# Mutating a nanobody against a Bacillus 3-oxoacyl-ACP synthase

The target was a 3-oxoacyl-ACP synthase from Bacillus, or possibly a single domain of it. Its binding site combined a helical surface, where hydrophobic and charged side chains mixed, with a short stretch of strand and loop.

Target sequence: MIQEQTKIPRPILTQDAKERIENKLLISYLGEEEVLLTYYKDGYLYKNYITVADINPLNKTITCTDVVFHNQRMFKFGDVVEVE

The starting binder was a nanobody of 118 residues: QVQLVETGGGLVQAGGSLRLSCATSGFTFSTSNLGWYRQAPGKERELVASILSNGNTVYADSVKGRFTISRDNAKNTISLEMNSLKPDDTAVYYCNIIRLLTGTADNWGQGTQVTVSS

This is the structural model for those sequences.
Amino acid sequence: MIQEQTKIPRPILTQDAKERIENKLLISYLGEEEVLLTYYKDGYLYKNYITVADINPLNKTITCTDVVFHNQRMFKFGDVVEVE
Amino acid sequence: QVQLVETGGGLVQAGGSLRLSCATSGFTFSTSNLGWYRQAPGKERELVASILSNGNTVYADSVKGRFTISRDNAKNTISLEMNSLKPDDTAVYYCNIIRLLTGTADNWGQGTQVTVSS
Repeated sequence: MIQEQTKIPRPILTQDAKERIENKLLISYLGEEEVLLTYYKDGYLYKNYITVADINPLNKTITCTDVVFHNQRMFKFGDVVEVE
Repeated sequence: QVQLVETGGGLVQAGGSLRLSCATSGFTFSTSNLGWYRQAPGKERELVASILSNGNTVYADSVKGRFTISRDNAKNTISLEMNSLKPDDTAVYYCNIIRLLTGTADNWGQGTQVTVSS
């Protein structure tokens, strides 16, 4: 049984937010720097500390390494909401 | 101002090779992700090859194994080596900065025509 939480719609990002997120993803990828990734999945926002292991501009995906668990996950650019 | 100048296109028979070049100015080349796009008549412009600022490359499935993108940070140029060309590769080829979340900017060059005859 899931906890009672209200699903939210997919956030709409401004162009300025998209530019900031793209730059931080590239900085993490090139500099191997940890960033806090916020992503949208199935009505909820999730946060994980990650480093960006790969960027695929054709598929519009990033591959990230979780800082805590060290596993790799793939995220679509469209699911990324914030990078801190 | 961002400027992009594509050269190296031409007419070639199927199975042939061409090398495209892109001279760039007006932006910080070494930190930019760049790519080659193509546009066939009546179709939308599509990204076919990309090279990230760290040198990593990603290709569309339709050109993988046949095309090779490279960059020269000293000359602010990127190149596209095209081998085993097919008639379906016929298009105007453009280079540009890759913008992942913000879309493409309105800073396209004239492009260079590649025509592959059967």

Numbering here is sequential along each chain, with no antibody scheme applied. Every structure was predicted, and every binding outcome was computed from those structures rather than measured.

At the start, the binder's CDR3 loop placed Leu100, Leu101 and Thr102 against target Lys18, Ile21, Glu22, Ile55, Pro57 and Phe77. CDR2 met target Tyr29 and Leu30 and, together with framework Leu47, covered target Pro57 and Leu58. A script chose the mutations, and each trial was built on and compared with the best sequence so far, called the working design.

## Trial 1: p.Val58Leu

I'd call p.Val58Leu a loser for predicted binding. In CDR2, Val58 had rested against target Pro57 and Leu58, but the variant could not be placed reliably on the target. Leucine is also hydrophobic, so its longer shape may have been a poor match for this loop. Valine stayed.

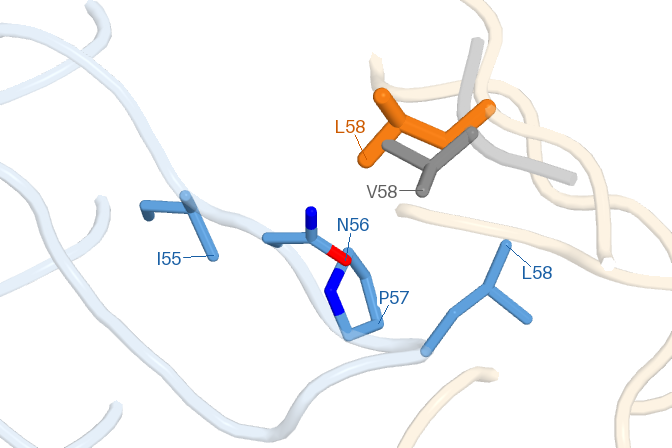
The p.Val58Leu site, with the old side chain in gray, the new one in orange, and target Ile55, Asn56, Pro57 and Leu58 in blue. Each close-up shows one of several predicted models, with close polar atoms joined by dashes; the discussion ignores those that don't recur across predictions.

## Trial 2: p.Leu100Asp

With p.Leu100Asp on the binder, predicted binding went down against the working design. Leu100 in CDR3 had made a backbone hydrogen bond to target Glu22 and nestled among Glu22, Ile55, Pro57 and Phe77. Aspartate gave no dependable pose and was dropped. A negative charge probably sat badly between hydrophobic residues and another acid.

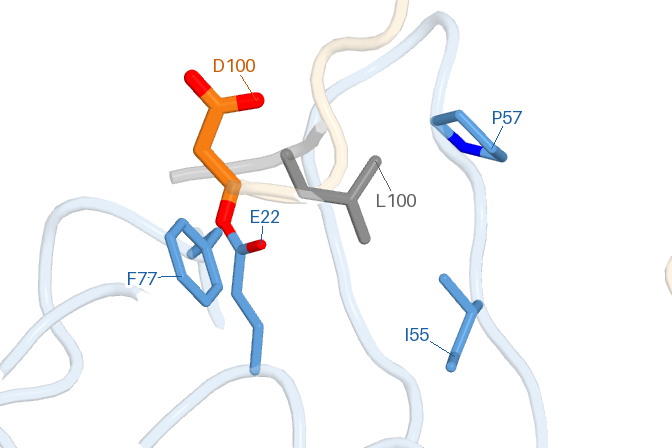
Binder p.Leu100Asp beside target Glu22, Ile55, Pro57 and Phe77.

## Trial 3: p.Leu100Glu

When p.Leu100Glu was introduced, the prediction was looser binding. Glutamate reaches further than aspartate, yet it too left the binder's position uncertain. That suggested the trouble lay in putting a carboxylate where leucine had touched target Ile55 and Phe77, whatever its reach. Leucine remained.

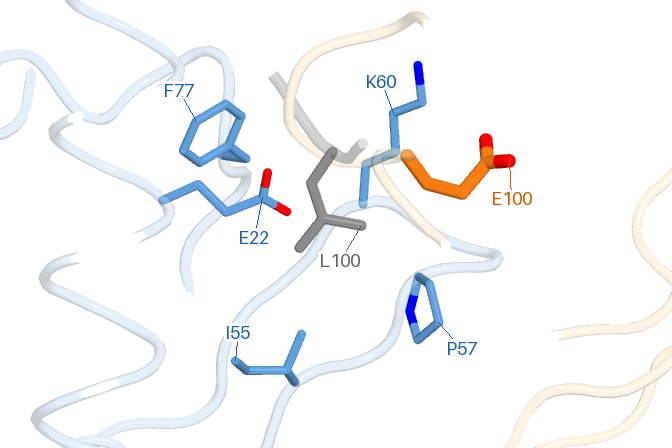
Binder p.Leu100Glu with target Glu22, Ile55, Pro57, Lys60 and Phe77.

## Trial 4: p.Ser50Glu

I'd count p.Ser50Glu as a loss for modelled binding. Ser50 in CDR2 had only grazed target Pro57, and the glutamate variant yielded no trustworthy complex. With so little contact to lose, the likelier cost was added bulk and charge beside the proline. The mutation was discarded.

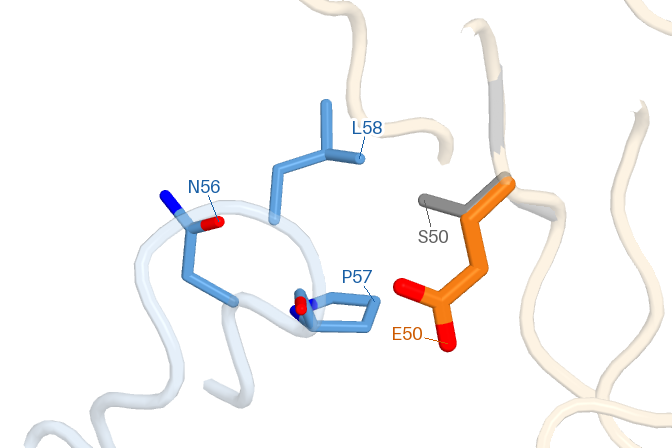
The p.Ser50Glu variant laid onto the earlier design's pose, near target Asn56, Pro57 and Leu58.

## Trial 5: p.Leu100Ile

With p.Leu100Ile in place, computed binding stayed about flat. Isoleucine preserved the size and hydrophobic character that leucine had presented to target Ile55, Pro57 and Phe77, which may explain the tolerance. Its pose was uncertain, however, so those contacts could not be assumed to survive. The working design did not change.

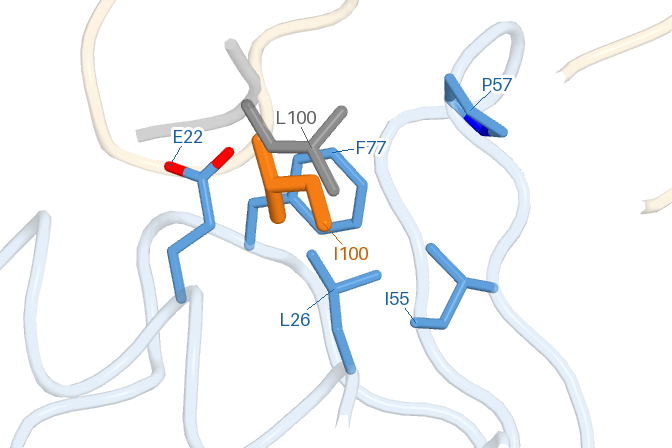
Binder p.Leu100Ile among target Glu22, Leu26, Ile55, Pro57 and Phe77.

## Trial 6: p.Leu100Phe

Introducing p.Leu100Phe left predicted binding steady. Phenylalanine kept the backbone hydrogen bond to target Glu22 and the packing against Glu22, Ile55 and Phe77. It gained target Leu25 but gave up Pro57, and binder Val58 also lost its contact with that proline. This looked like an even trade, and it was not carried forward.

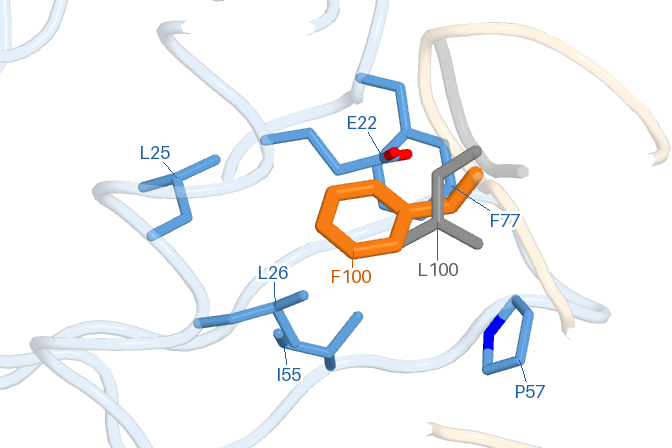
Binder p.Leu100Phe with target Glu22, Leu25, Leu26, Ile55, Pro57 and Phe77.

## Trial 7: p.Ile98Arg

I'd call p.Ile98Arg a setback for predicted binding. Ile98 in CDR3 had made only glancing contact with target Glu22 and Pro57. Arginine could in principle pair with the glutamate, but no reliable structure emerged to support that. Its long, charged side chain may have been hard to accommodate, and isoleucine was retained.

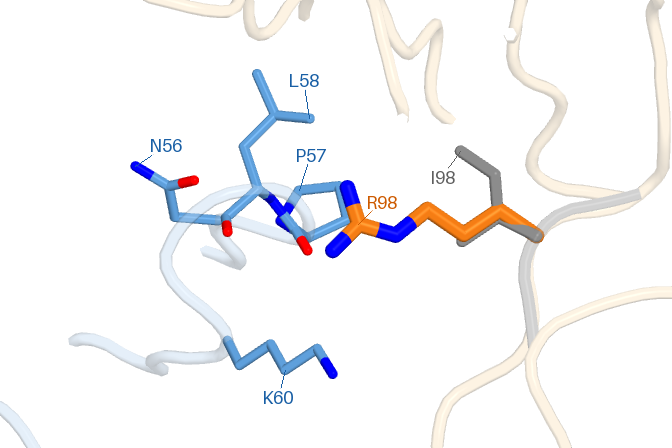
The p.Ile98Arg variant laid onto the earlier design's pose, with target Asn56, Pro57, Leu58 and Lys60.

## Trial 8: p.Leu52Ser

With p.Leu52Ser on the binder, modelled binding fell below the working design's. Leu52 in CDR2 had leaned against target Tyr29, whereas the serine variant had no well-defined placement. A small polar residue presumably could not replace leucine's hydrophobic contact with the ring. Leucine stayed.

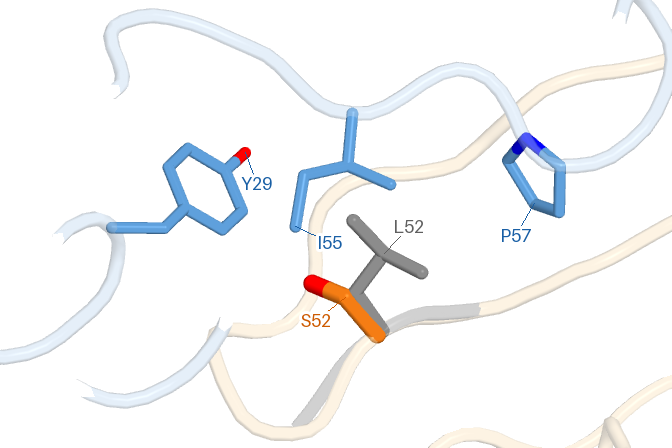
The p.Leu52Ser variant overlaid on the earlier design's pose, near target Tyr29, Ile55 and Pro57.

## Trial 9: p.Tyr59Ser

When p.Tyr59Ser went in, expected binding held steady. Tyr59 in CDR2 had merely brushed target Leu58, and serine did the same. Binder Val58 lost its packing against target Pro57 at no evident cost. The tyrosine ring seemed to contribute little to the interface, but without a gain the mutation was not kept.

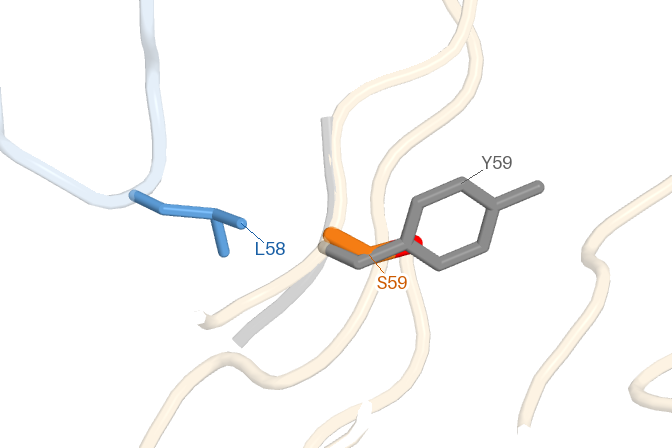
Binder p.Tyr59Ser beside target Leu58.

## Trial 10: p.Tyr59Phe

I'd call p.Tyr59Phe neutral for predicted binding. Removing just the hydroxyl left the same faint contact with target Leu58. Together with the serine result, this suggested a peripheral position with little preference among these side chains. The working design kept tyrosine.

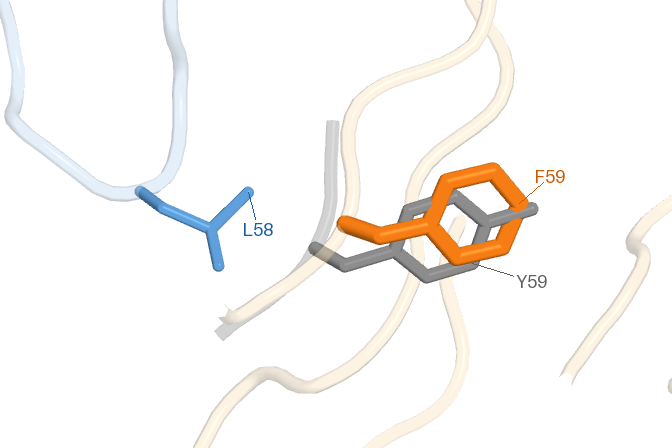
Binder p.Tyr59Phe next to target Leu58.

## Trial 11: p.Asn54Phe

With p.Asn54Phe on the binder, computed binding was level with the working design. Asn54 in CDR2 had touched target Leu30, and phenylalanine reached both Leu30 and Leu26. An aromatic ring is a reasonable partner for two leucines, and the contacts did not explain why it brought no benefit. Asparagine remained.

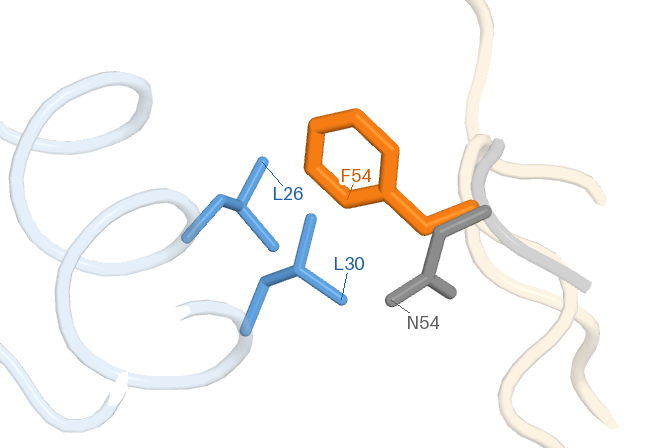
The p.Asn54Phe site with target Leu26 and Leu30, showing the old binder laid onto the new pose.

## Trial 12: p.Leu52Asp

Introducing p.Leu52Asp loosened predicted binding. Leucine's contact with target Tyr29 gave way to a complex that could not be modelled with confidence, and the mutation was dropped. As with serine, a short polar side chain seemed ill suited to this surface, and burying a charge could have added a cost of its own.

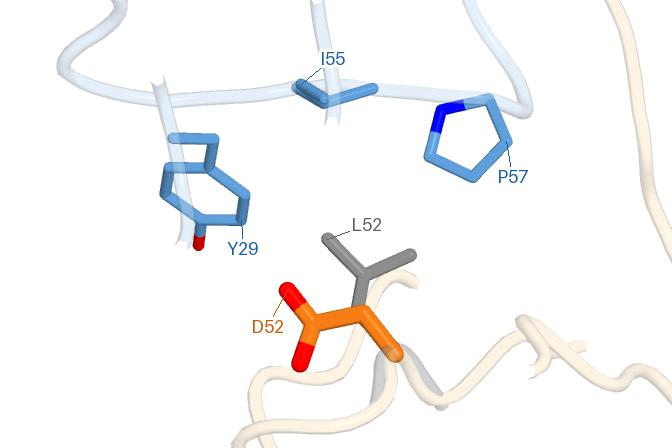
The p.Leu52Asp variant laid onto the earlier design's pose, with target Tyr29, Ile55 and Pro57.

## Trial 13: p.Leu52Phe

I'd call p.Leu52Phe a big winner for predicted binding. Where leucine had packed only against target Tyr29, phenylalanine also reached Leu26, Ile55 and Pro57, bridging the helical surface and the neighboring strand and loop. The larger ring probably filled hydrophobic space that leucine had left open, a reading consistent with the losses for serine and aspartate. This variant became the working design.

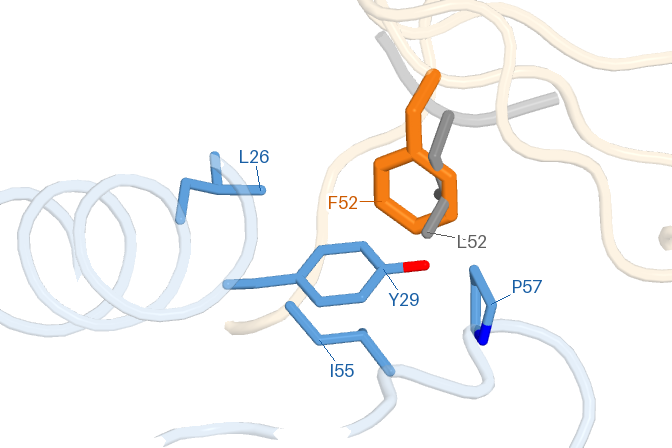
Binder p.Leu52Phe among target Leu26, Tyr29, Ile55 and Pro57.

## Trial 14: p.Leu101Phe

With p.Leu101Phe added, modelled binding dropped far below the new working design's. Leu101 in CDR3 had contacted target Lys18, Ile21 and Phe77 and made a backbone hydrogen bond to Glu22. Phenylalanine kept all of these and added packing against Glu22, Leu25 and Val80.

Elsewhere, though, binder Val58 lost target Asn56, and binder Ile98 lost target Pro57. The ring may have shifted the binder away from the strand and loop, so that more local contact came with a poorer overall fit. Leucine was retained.

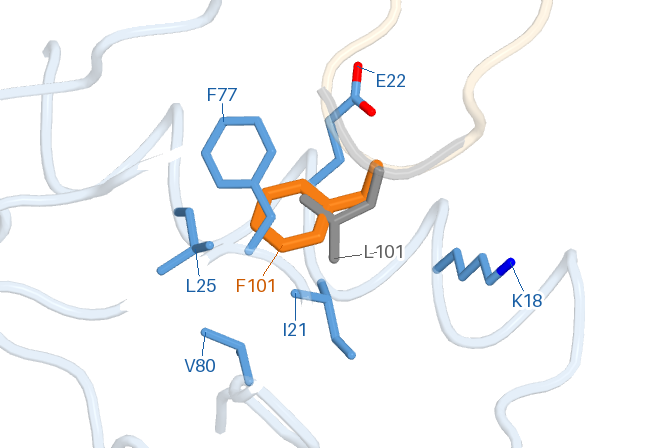
Binder p.Leu101Phe with target Lys18, Ile21, Glu22, Leu25, Phe77 and Val80.

## Trial 15: p.Asn56Gly

When p.Asn56Gly was introduced, the prediction was much looser binding. The binder's Asn56 had formed a hydrogen bond to target Tyr29, and the glycine variant found no convincing pose. Glycine removes the polar side chain and frees the backbone, so either a lost bond or a floppier CDR2 could have been responsible. Asparagine stayed.

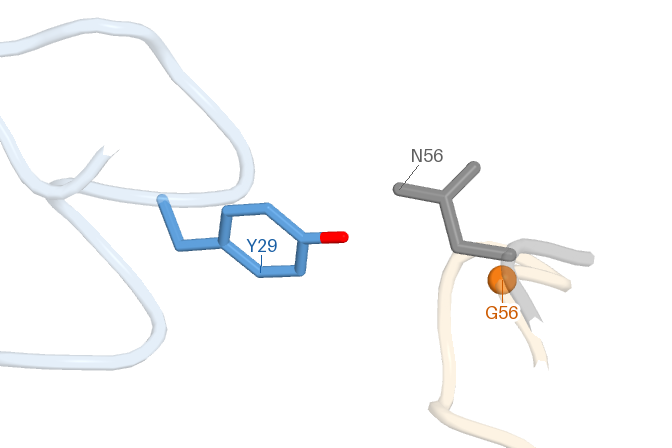
Binder p.Asn56Gly beside target Tyr29.

## Trial 16: p.Leu100Tyr

I'd count p.Leu100Tyr as a heavy loss for predicted binding. In the working design, Leu100 lay against target Glu22, Leu26, Ile55, Pro57 and Phe77, with its backbone hydrogen bond to Glu22 intact. Tyrosine gave no reliable placement and was rejected.

Since phenylalanine had been tolerated here, a buried hydroxyl was a plausible culprit. That earlier trial had lacked binder Phe52, however, so crowding between two rings over the same patch was also possible.

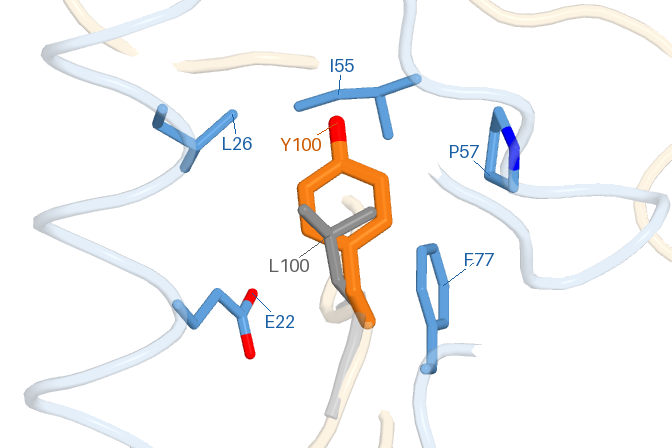
Binder p.Leu100Tyr among target Glu22, Leu26, Ile55, Pro57 and Phe77.

## Trial 17: p.Val58Asn

With p.Val58Asn on the binder, computed binding went up. Valine had packed against target Asn56, Pro57 and Leu58, while asparagine kept Asn56 and Pro57 and showed no new hydrogen bond. The contacts alone did not explain the gain. A polar amide may have suited the surroundings of target Asn56 better than valine or leucine, though leucine had been tested in the starting design. The mutation joined p.Leu52Phe in the working design.

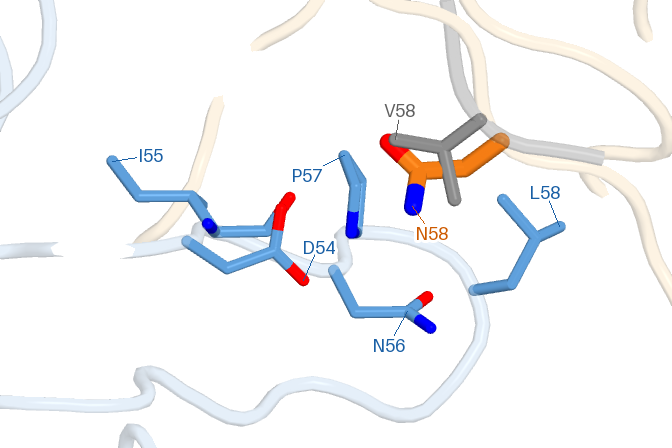
Binder p.Val58Asn with target Asp54, Ile55, Asn56, Pro57 and Leu58.

## Trial 18: p.Asn33Ile

Introducing p.Asn33Ile tightened predicted binding. Asn33 in CDR1 had scarcely reached target Leu26, whereas isoleucine packed against it, plausibly giving that leucine a better hydrophobic partner.

The wider interface adjusted too. Binder Ser50 gained packing against target Pro57, as did binder Leu101 against target Glu22. Meanwhile, binder Ile98 lost its contact with that proline, and binder Thr102 lost a hydrogen bond to the glutamate. The mutation was carried forward.

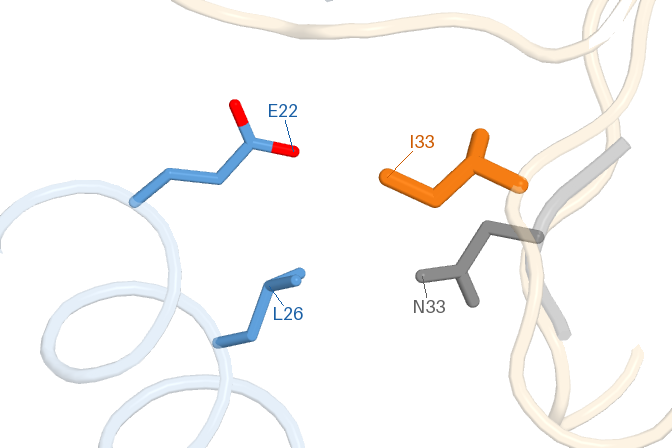
Binder p.Asn33Ile beside target Glu22 and Leu26.

## The final design: p.Asn33Ile + p.Leu52Phe + p.Val58Asn

The best design overall carried p.Asn33Ile + p.Leu52Phe + p.Val58Asn. It was predicted to bind far better than the starting nanobody, and its interface was modelled with confidence.

Final sequence: QVQLVETGGGLVQAGGSLRLSCATSGFTFSTSILGWYRQAPGKERELVASIFSNGNTNYADSVKGRFTISRDNAKNTISLEMNSLKPDDTAVYYCNIIRLLTGTADNWGQGTQVTVSS

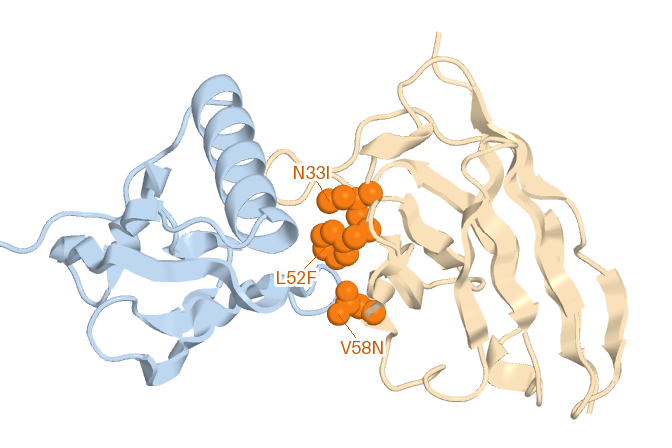
The whole final complex, with the target in pale blue, the binder in pale orange, and the side chains that differ from the start as orange spheres.

## What this target wants from a binder

The predictions favored hydrophobic coverage of target Leu26, Tyr29, Ile55 and Pro57. Phenylalanine at binder position 52 spanned that patch and gave the largest gain, and isoleucine at 33 added to the packing on Leu26. In CDR3, leucines at 100 and 101 combined hydrophobic contact with backbone hydrogen bonds to target Glu22. Position 100 also tolerated isoleucine or phenylalanine in the starting design.

Around this core, the predictions favored asparagine at binder position 56, for its hydrogen bond to target Tyr29, and at binder position 58, beside target Asn56 and Pro57. Binder positions 54 and 59 were indifferent to the changes tried, while Leu47 and Thr102 made contacts but went untested.

The changes to avoid, on these predictions, were acids at binder positions 50, 52 and 100, arginine at 98, serine at 52 and glycine at 56. Extra bulk also needed the right setting: leucine at 58 weakened predicted binding, and tyrosine at 100 or phenylalanine at 101 weakened it sharply.